Mutations of a helical minibinder against a DUF7674 protein

The binder covers a surface of helices and loops, rich in acidic side chains with nonpolar ones among them, on a DUF7674 domain-containing protein from the bacterial candidate phyla. All structures and binding effects described here come from calculation, not experiment.

Target sequence: MADDDAMTPEELLGRLVRLFPDFAEYWNGPDNDERDSDGSFTLHGAFGEFSAYFCERYEELPAERVQALAWLLSECMADPDSDLDDAAASGFLENVAAERFHGDFERYLIGRPLEFYAQWGEGQGL

Starting binder, 70 residues: SLEEAIKIVMAATLIVAKAYLDIKAIKRENHDEETEEIFEELHEALKELKEKKAELKALRDELEEAKRRQ

A model of the two together, with the target as the first chain:
Amino acid sequence: MADDDAMTPEELLGRLVRLFPDFAEYWNGPDNDERDSDGSFTLHGAFGEFSAYFCERYEELPAERVQALAWLLSECMADPDSDLDDAAASGFLENVAAERFHGDFERYLIGRPLEFYAQWGEGQGL
Amino acid sequence: SLEEAIKIVMAATLIVAKAYLDIKAIKRENHDEETEEIFEELHEALKELKEKKAELKALRDELEEAKRRQ
Repeated sequence: MADDDAMTPEELLGRLVRLFPDFAEYWNGPDNDERDSDGSFTLHGAFGEFSAYFCERYEELPAERVQALAWLLSECMADPDSDLDDAAASGFLENVAAERFHGDFERYLIGRPLEFYAQWGEGQGL
Repeated sequence: SLEEAIKIVMAATLIVAKAYLDIKAIKRENHDEETEEIFEELHEALKELKEKKAELKALRDELEEAKRRQ
């Protein structure tokens, strides 16, 4: 029985840190308001804080890591009715949609992540 | 209409999300009290907008379901 099919907030954070090791320092830094007072956080919180990291660091990120992130987003958004899908879409893709790199990042995306992200462009998939 | 309301909330979310991320970057460089207040206000506004968007979409789905039963 696959009781672990749903990704936990801790598992998501671990996946993001594995792809982007520098995110661990960012996540543990003093400016992370997505952690509650008891140290807990949500899928939305993990993606939300990661969106800030991603926007700040995009120009420095290796293309292969950005591509791996795009594949992770496809995995997270496989079930459009899931909390994980909502967190990836609303917590991450929506947050970074207005950035100058919109069109460049869009080129890494496929499937549902692409469909969601493209709707925020200027009438077309920028 | 409900679709128009959803589009308005989506547009507002994009504007507020951009402002939130910009102030967060400034906050990392400038830990003054005014910057902290602006950050907290934008963070809360963004959370409220995302919650409202989710509520409106859920309502739209309920309305579509009810119409199909007529």

The binder presents two helices to the target. Each design carries mutations made on the template, the best binder so far, and these are kept only if the design outscores it.

1. Ala25Val and Lys53Ile alter a first-helix alanine resting on the target's Glu56 and a second-helix lysine paired with the target's Glu94. The design comes out behind in the prediction. It has no reliable bound pose; the lost charge pair or the bulkier valine could be responsible.

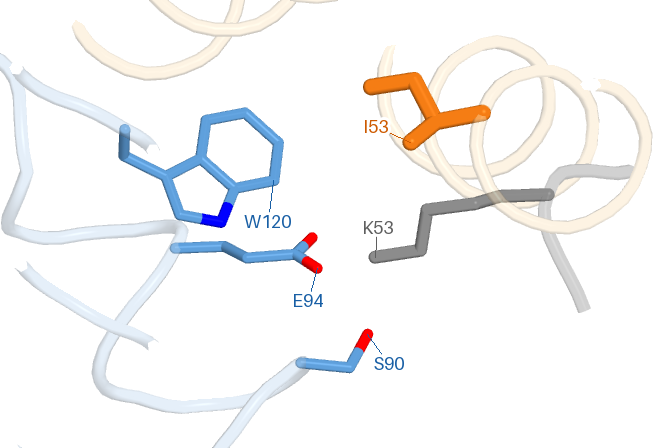
Lys53Ile near the target's Ser90, Glu94 and Trp120, with the old side chain gray, the new one orange and target residues blue. Throughout, dashed lines are the polar contacts of just the one model drawn; the text goes by what most predictions agree on, which may be fewer bonds.

2. Leu14Trp enlarges a leucine lying against the target's Ala97, Ala98 and Trp120. Arg28Ala truncates an arginine that lies on the target's Tyr26 and Asp31 and forms a salt bridge to its Glu56. Together they are predicted to impair binding severely. No dependable complex emerges, perhaps because the indole is too large or alanine leaves the arginine's partners unattended.

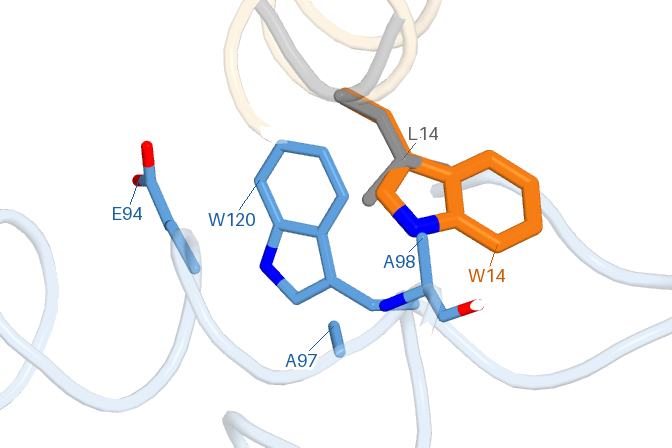
Leu14Trp beside the target's Ala97, Ala98 and Trp120.

3. Lys24Tyr replaces a lysine that hydrogen-bonds to the backbone of the target's Asp31, pairs with its Glu49 and touches its Ala52. Arg28Ile removes the partner of the target's Glu56. The design scores far below the template and cannot be placed with confidence. Withdrawing two positive charges from an acidic patch is a plausible cause.

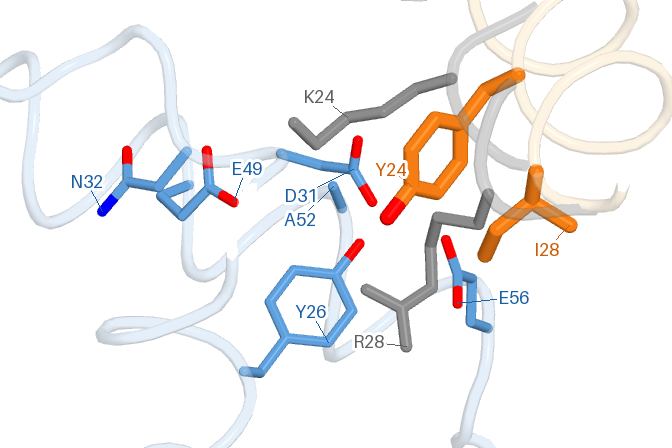
Lys24Tyr and Arg28Ile, overlaid on the template's pose, with the target's Tyr26, Asp31, Glu49 and Glu56.

4. Met10Arg changes a methionine lying on the target's Gln119 and Trp120, and Tyr20Trp a tyrosine that only grazes the target's Glu34. The combination is expected to hurt. Its placement is uncertain, so contacts cannot show which mutation is responsible.

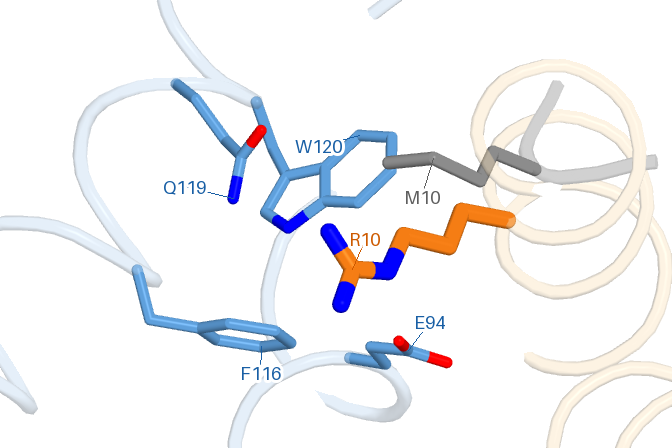
Met10Arg near the target's Phe116, Gln119 and Trp120.

5. Leu21Gln puts an amide where leucine meets the target's Ala52 and Asn95, while Lys24Glu reverses the charge facing the target's Glu49. The prediction leaves this design far behind, without a settled pose. Repulsion between carboxylates is a likely contributor, as is the cost of burying a polar group.

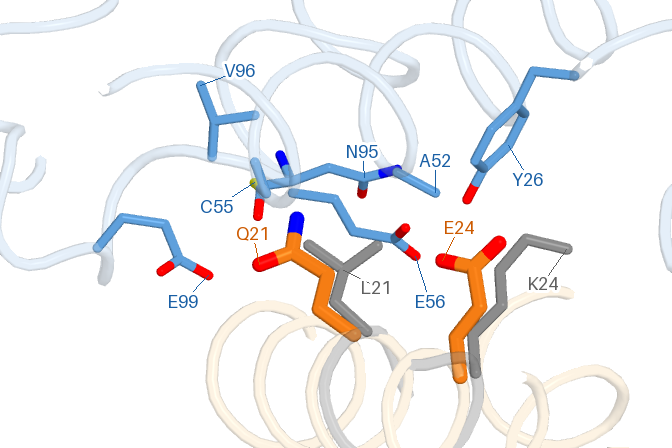
Leu21Gln and Lys24Glu, overlaid on the template's pose, with the target's Tyr26, Ala52, Cys55 and Asn95.

6. Lys53Tyr replaces a partner of the target's Glu94, and Lys67Glu changes a residue with no lasting target contact. The design scores about level with the template, which is retained. Tyr53 hydrogen-bonds to the target's Gln119 and leans on its Trp120, possibly making up for the salt bridge.

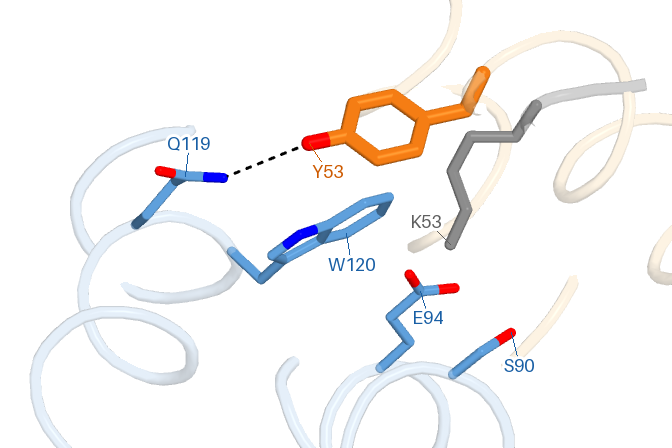
Lys53Tyr among the target's Glu94, Gln119 and Trp120.

7. Leu14Phe substitutes a ring for the leucine on the target's Ala97, Ala98 and Trp120, and His31Tyr alters a binder loop residue that brushes the target's Asp31. The pair is predicted to impair binding. No clear pose results; as in design 2, an aromatic side chain may fit poorly at position 14.

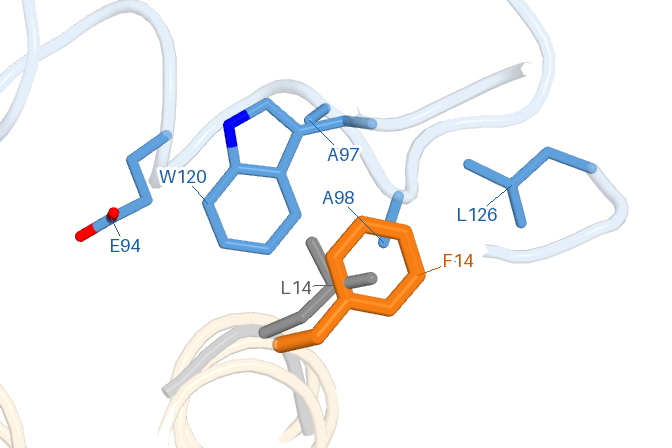
Leu14Phe with the target's Ala97, Ala98, Trp120 and Leu126.

8. Leu14Ser makes that same leucine small and polar, and Lys27Asn replaces a lysine paired with the target's Asp31. These mutations are expected to hurt greatly. The binder finds no convincing position, perhaps because it gives up nonpolar packing and a salt bridge at once.

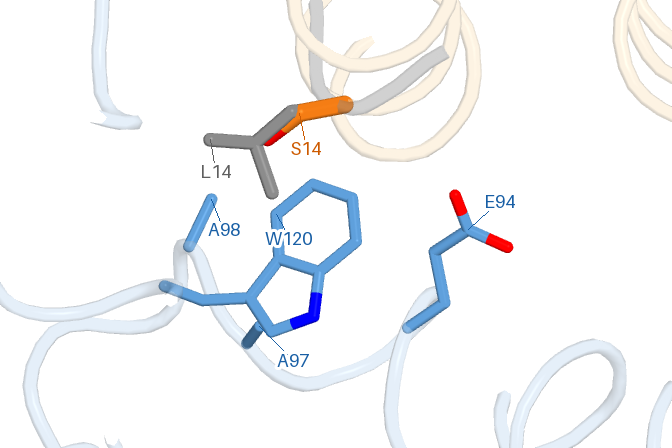
Leu14Ser facing the target's Ala97, Ala98 and Trp120.

9. Lys24Arg and Arg28His exchange the partners of the target's Glu49 and Glu56, both of which also contact its Asp31. The design scores below the template, and its bound geometry is unresolved. Arginine keeps the charge at position 24 in another shape, while histidine, short and mostly neutral, may be unable to sustain the salt bridge at 28.

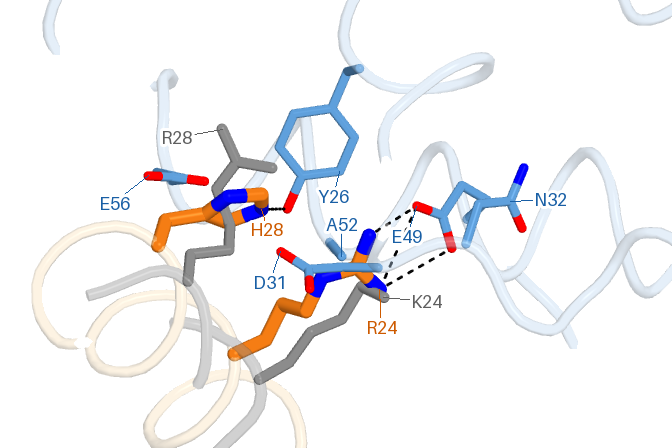
Lys24Arg and Arg28His near the target's Tyr26, Asp31, Glu49 and Glu56.

10. Thr13Ile changes a threonine resting on the target's Glu94, and Leu21Ile reshapes the leucine against the target's Ala52 and Asn95. The design comes out far ahead in the prediction and becomes the template. Ile13 now lies against the target's Trp120, Ile21 meets its Ala52 and Cys55, and the binder's Lys50 gains packing against the target's Glu94. A closer nonpolar fit is the likely reason, though the credit cannot be divided between the mutations.

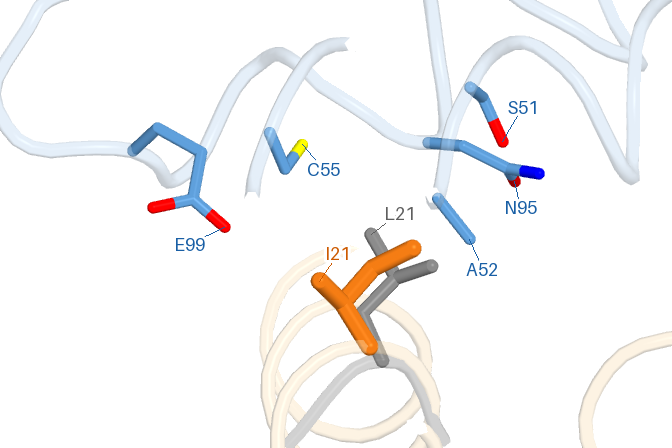
Leu21Ile beside the target's Ala52, Cys55 and Asn95.

11. His43Asp replaces a histidine hydrogen-bonded to the target's Glu34. Lys50Arg alters a lysine that pairs with the target's Glu94 and hydrogen-bonds to its Asn95 and Ser90 backbone. The change is expected to hurt. Arg50 keeps those partners, but Asp43 loses hold of the target, and despite some new contacts elsewhere the binder's Lys27 loses its salt bridge. The target's acidic loop may repel the aspartate.

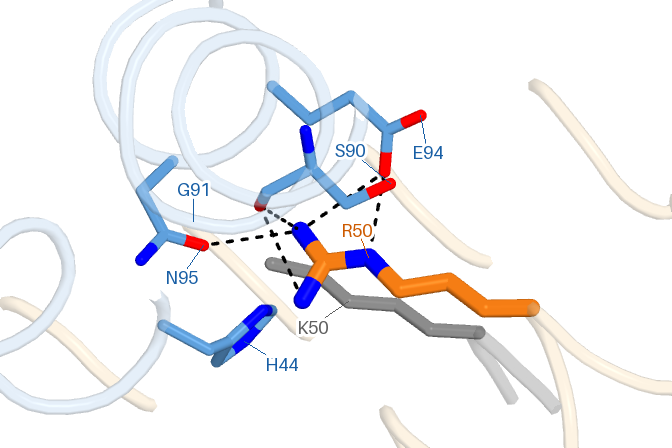
Lys50Arg with the target's Ser90, Glu94 and Asn95.

12. Ile21Met lengthens the side chain on the target's Ala52 and Cys55, and Lys53Ser shortens a lysine that in this template reaches both the target's Glu94 and its Trp120. In the prediction, the design falls behind. Met21 touches the target's Ser51, Ala52 and Asn95 but misses its Cys55, and Ser53 makes no lasting contact. Either loss could matter.

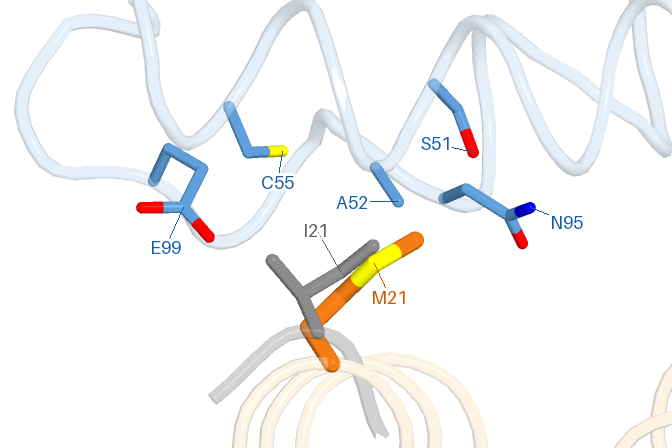
Ile21Met near the target's Ser51, Ala52, Cys55 and Asn95.

13. Ile13His and Leu14Met alter neighbours that share the target's Trp120; the leucine also reaches its Ala97, Ala98 and Gln124. The result scores far below the template, with no trustworthy pose. A polar ring and a more flexible chain may cover this patch less well than branched hydrocarbons do.

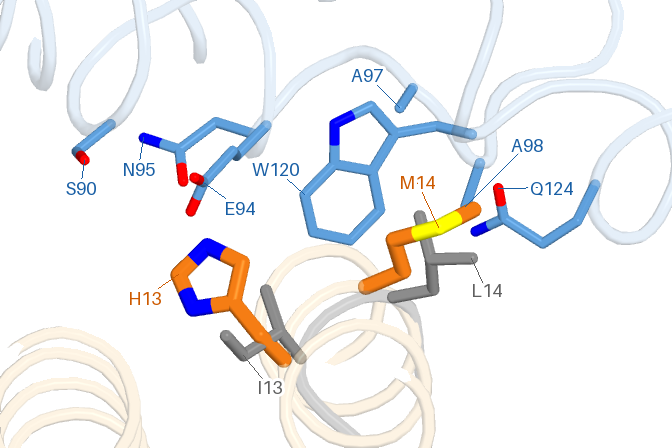
Leu14Met and Ile13His with the target's Ala97, Ala98, Trp120 and Gln124.

14. Ile21Tyr and Ala25His put rings where isoleucine meets the target's Ala52 and Cys55 and alanine meets its Glu56. They are predicted to impair binding. Tyr21 hydrogen-bonds to the target's Asn95 but leaves its Cys55, and His25 hydrogen-bonds to the target's Glu56. The binder's Arg28 switches from that glutamate to the target's Glu49, and the binder's Lys27 loses its salt bridge, suggesting that the added bulk disturbs nearby charge pairs.

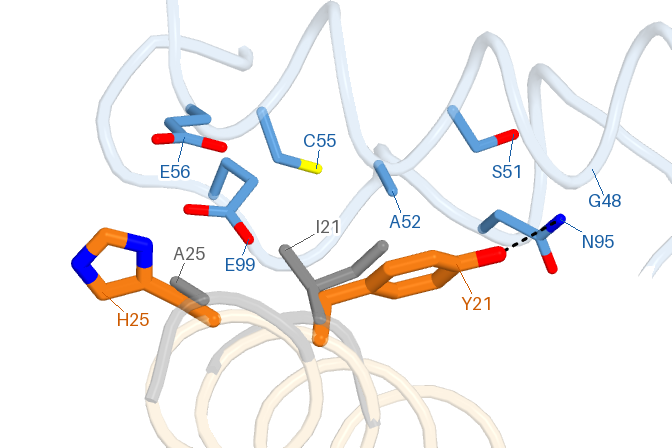
Ile21Tyr and Ala25His beside the target's Ala52, Cys55, Glu56 and Asn95.

15. Met10Phe replaces the methionine on the target's Trp120, and Lys18Arg a lysine that lies along the target's Glu99 and pairs with it. The design comes out far behind in the prediction. Phe10 touches the target's Gln119 and Trp120, while Arg18 rests on its Ala98 with no salt bridge. That missing charge pair may be costly, although the phenyl ring could also contribute.

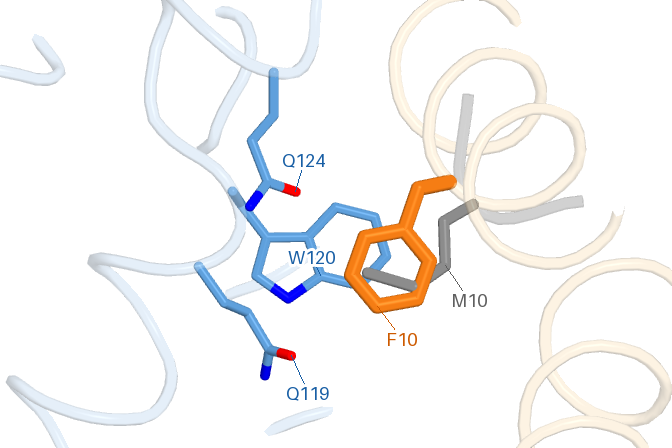
Met10Phe near the target's Gln119, Trp120 and Gln124.

16. Arg28Ala removes the arginine spanning the target's Tyr26, Asp31 and Glu56, and Lys50Asp reverses the charge held among its Ser90, Glu94 and Asn95. Both together are expected to hurt badly. No reliable complex is found, plausibly because two salt bridges vanish and a carboxylate now faces the target's Glu94.

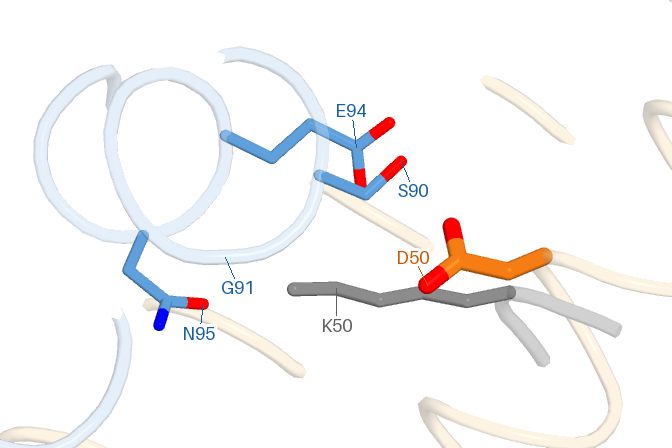
Lys50Asp with the target's Ser90, Gly91, Glu94 and Asn95.

17. Met10Leu changes the methionine against the target's Trp120, and Leu46Phe enlarges a leucine that scarcely reaches the target's Asn95. The design scores far below the template. Both new side chains touch those same partners and hydrogen bonds appear elsewhere, but the binder's Ile13, Lys18 and Lys50 lose packing against the target's Trp120, Glu99 and Glu94, respectively. The helices may have shifted into a looser fit.

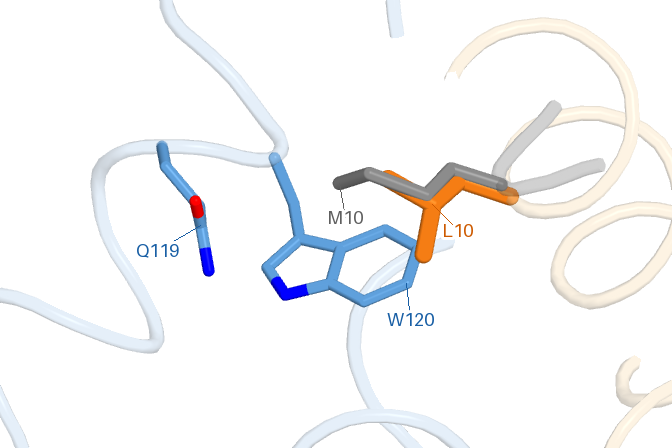
Met10Leu beside the target's Gln119 and Trp120.

18. Tyr20Trp enlarges the tyrosine that skims the target's Glu34, and Glu29Lys reverses a charge with no lasting target contact. The pair is predicted to improve binding, and the design becomes the template. Trp20 settles against the target's Ala52, the binder's His43 gains a hydrogen bond to the target's Asp33, and the binder's Asp22 no longer sits near the like charge of the target's Glu99. Lys29 makes no steady contact but may suit the acidic surface from a distance. Tyr20Trp also appeared in design 4, so the outcome seems to depend on the accompanying mutation or the template.

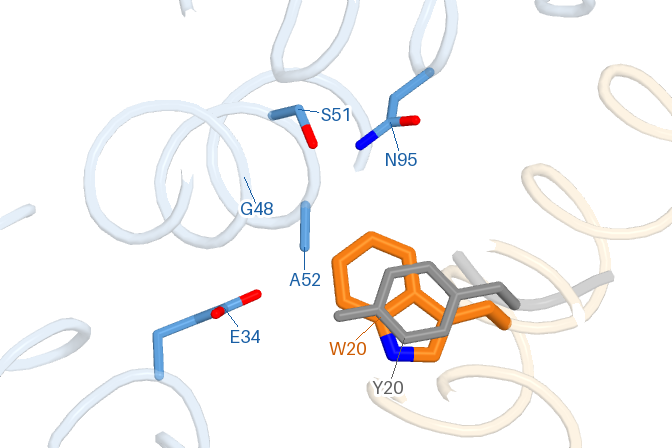
Tyr20Trp among the target's Glu34, Gly48, Ser51 and Ala52.

Design 18 is the best overall. It carries Thr13Ile, Tyr20Trp, Leu21Ile and Glu29Lys, scores far above the starting binder and has a confidently predicted interface.

Final sequence: SLEEAIKIVMAAILIVAKAWIDIKAIKRKNHDEETEEIFEELHEALKELKEKKAELKALRDELEEAKRRQ

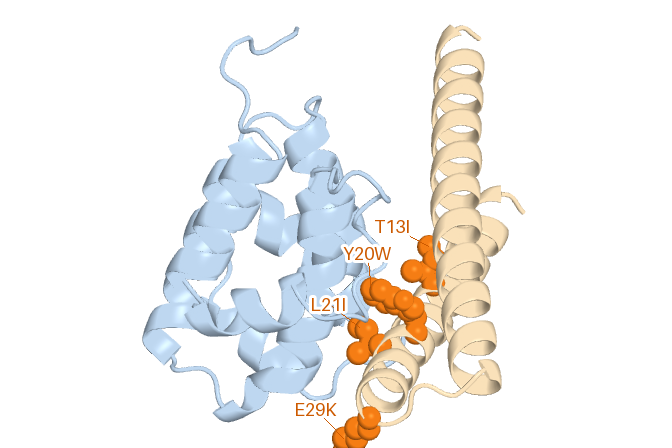
The final complex, with the target pale blue, the binder pale orange and side chains that differ from the start as orange spheres.

The predictions favor close nonpolar packing at two places on this target. The binder's Met10, Ile13 and Leu14 gather around the target's Trp120, with the leucine also covering its Ala97 and Ala98. Farther along the helix, the binder's Trp20 and Ile21 share the target's Ala52, and the compact, branched isoleucine reaches its Cys55.

Around these patches, the predictions favor long, positively charged side chains. The binder's Lys18, Lys24, Lys27 and Arg28 pair with the target's Glu99, Glu49, Asp31 and Glu56, respectively, and the binder's Lys50 and Lys53 share the target's Glu94, although tyrosine appears tolerable at position 53. Histidine at binder position 43 supplies hydrogen bonds to the acidic loop.

Because mutations came in pairs, the cautions for single positions are inferences. On the binder, the predictions discourage acidic residues at 24, 43 and 50, aromatic or polar residues at 14, longer or bulkier ones at 21, and the loss of Arg28. Even conservative exchanges at 10, 14 and 18 appear only in designs that score lower, suggesting that shape matters here alongside charge and hydrophobicity.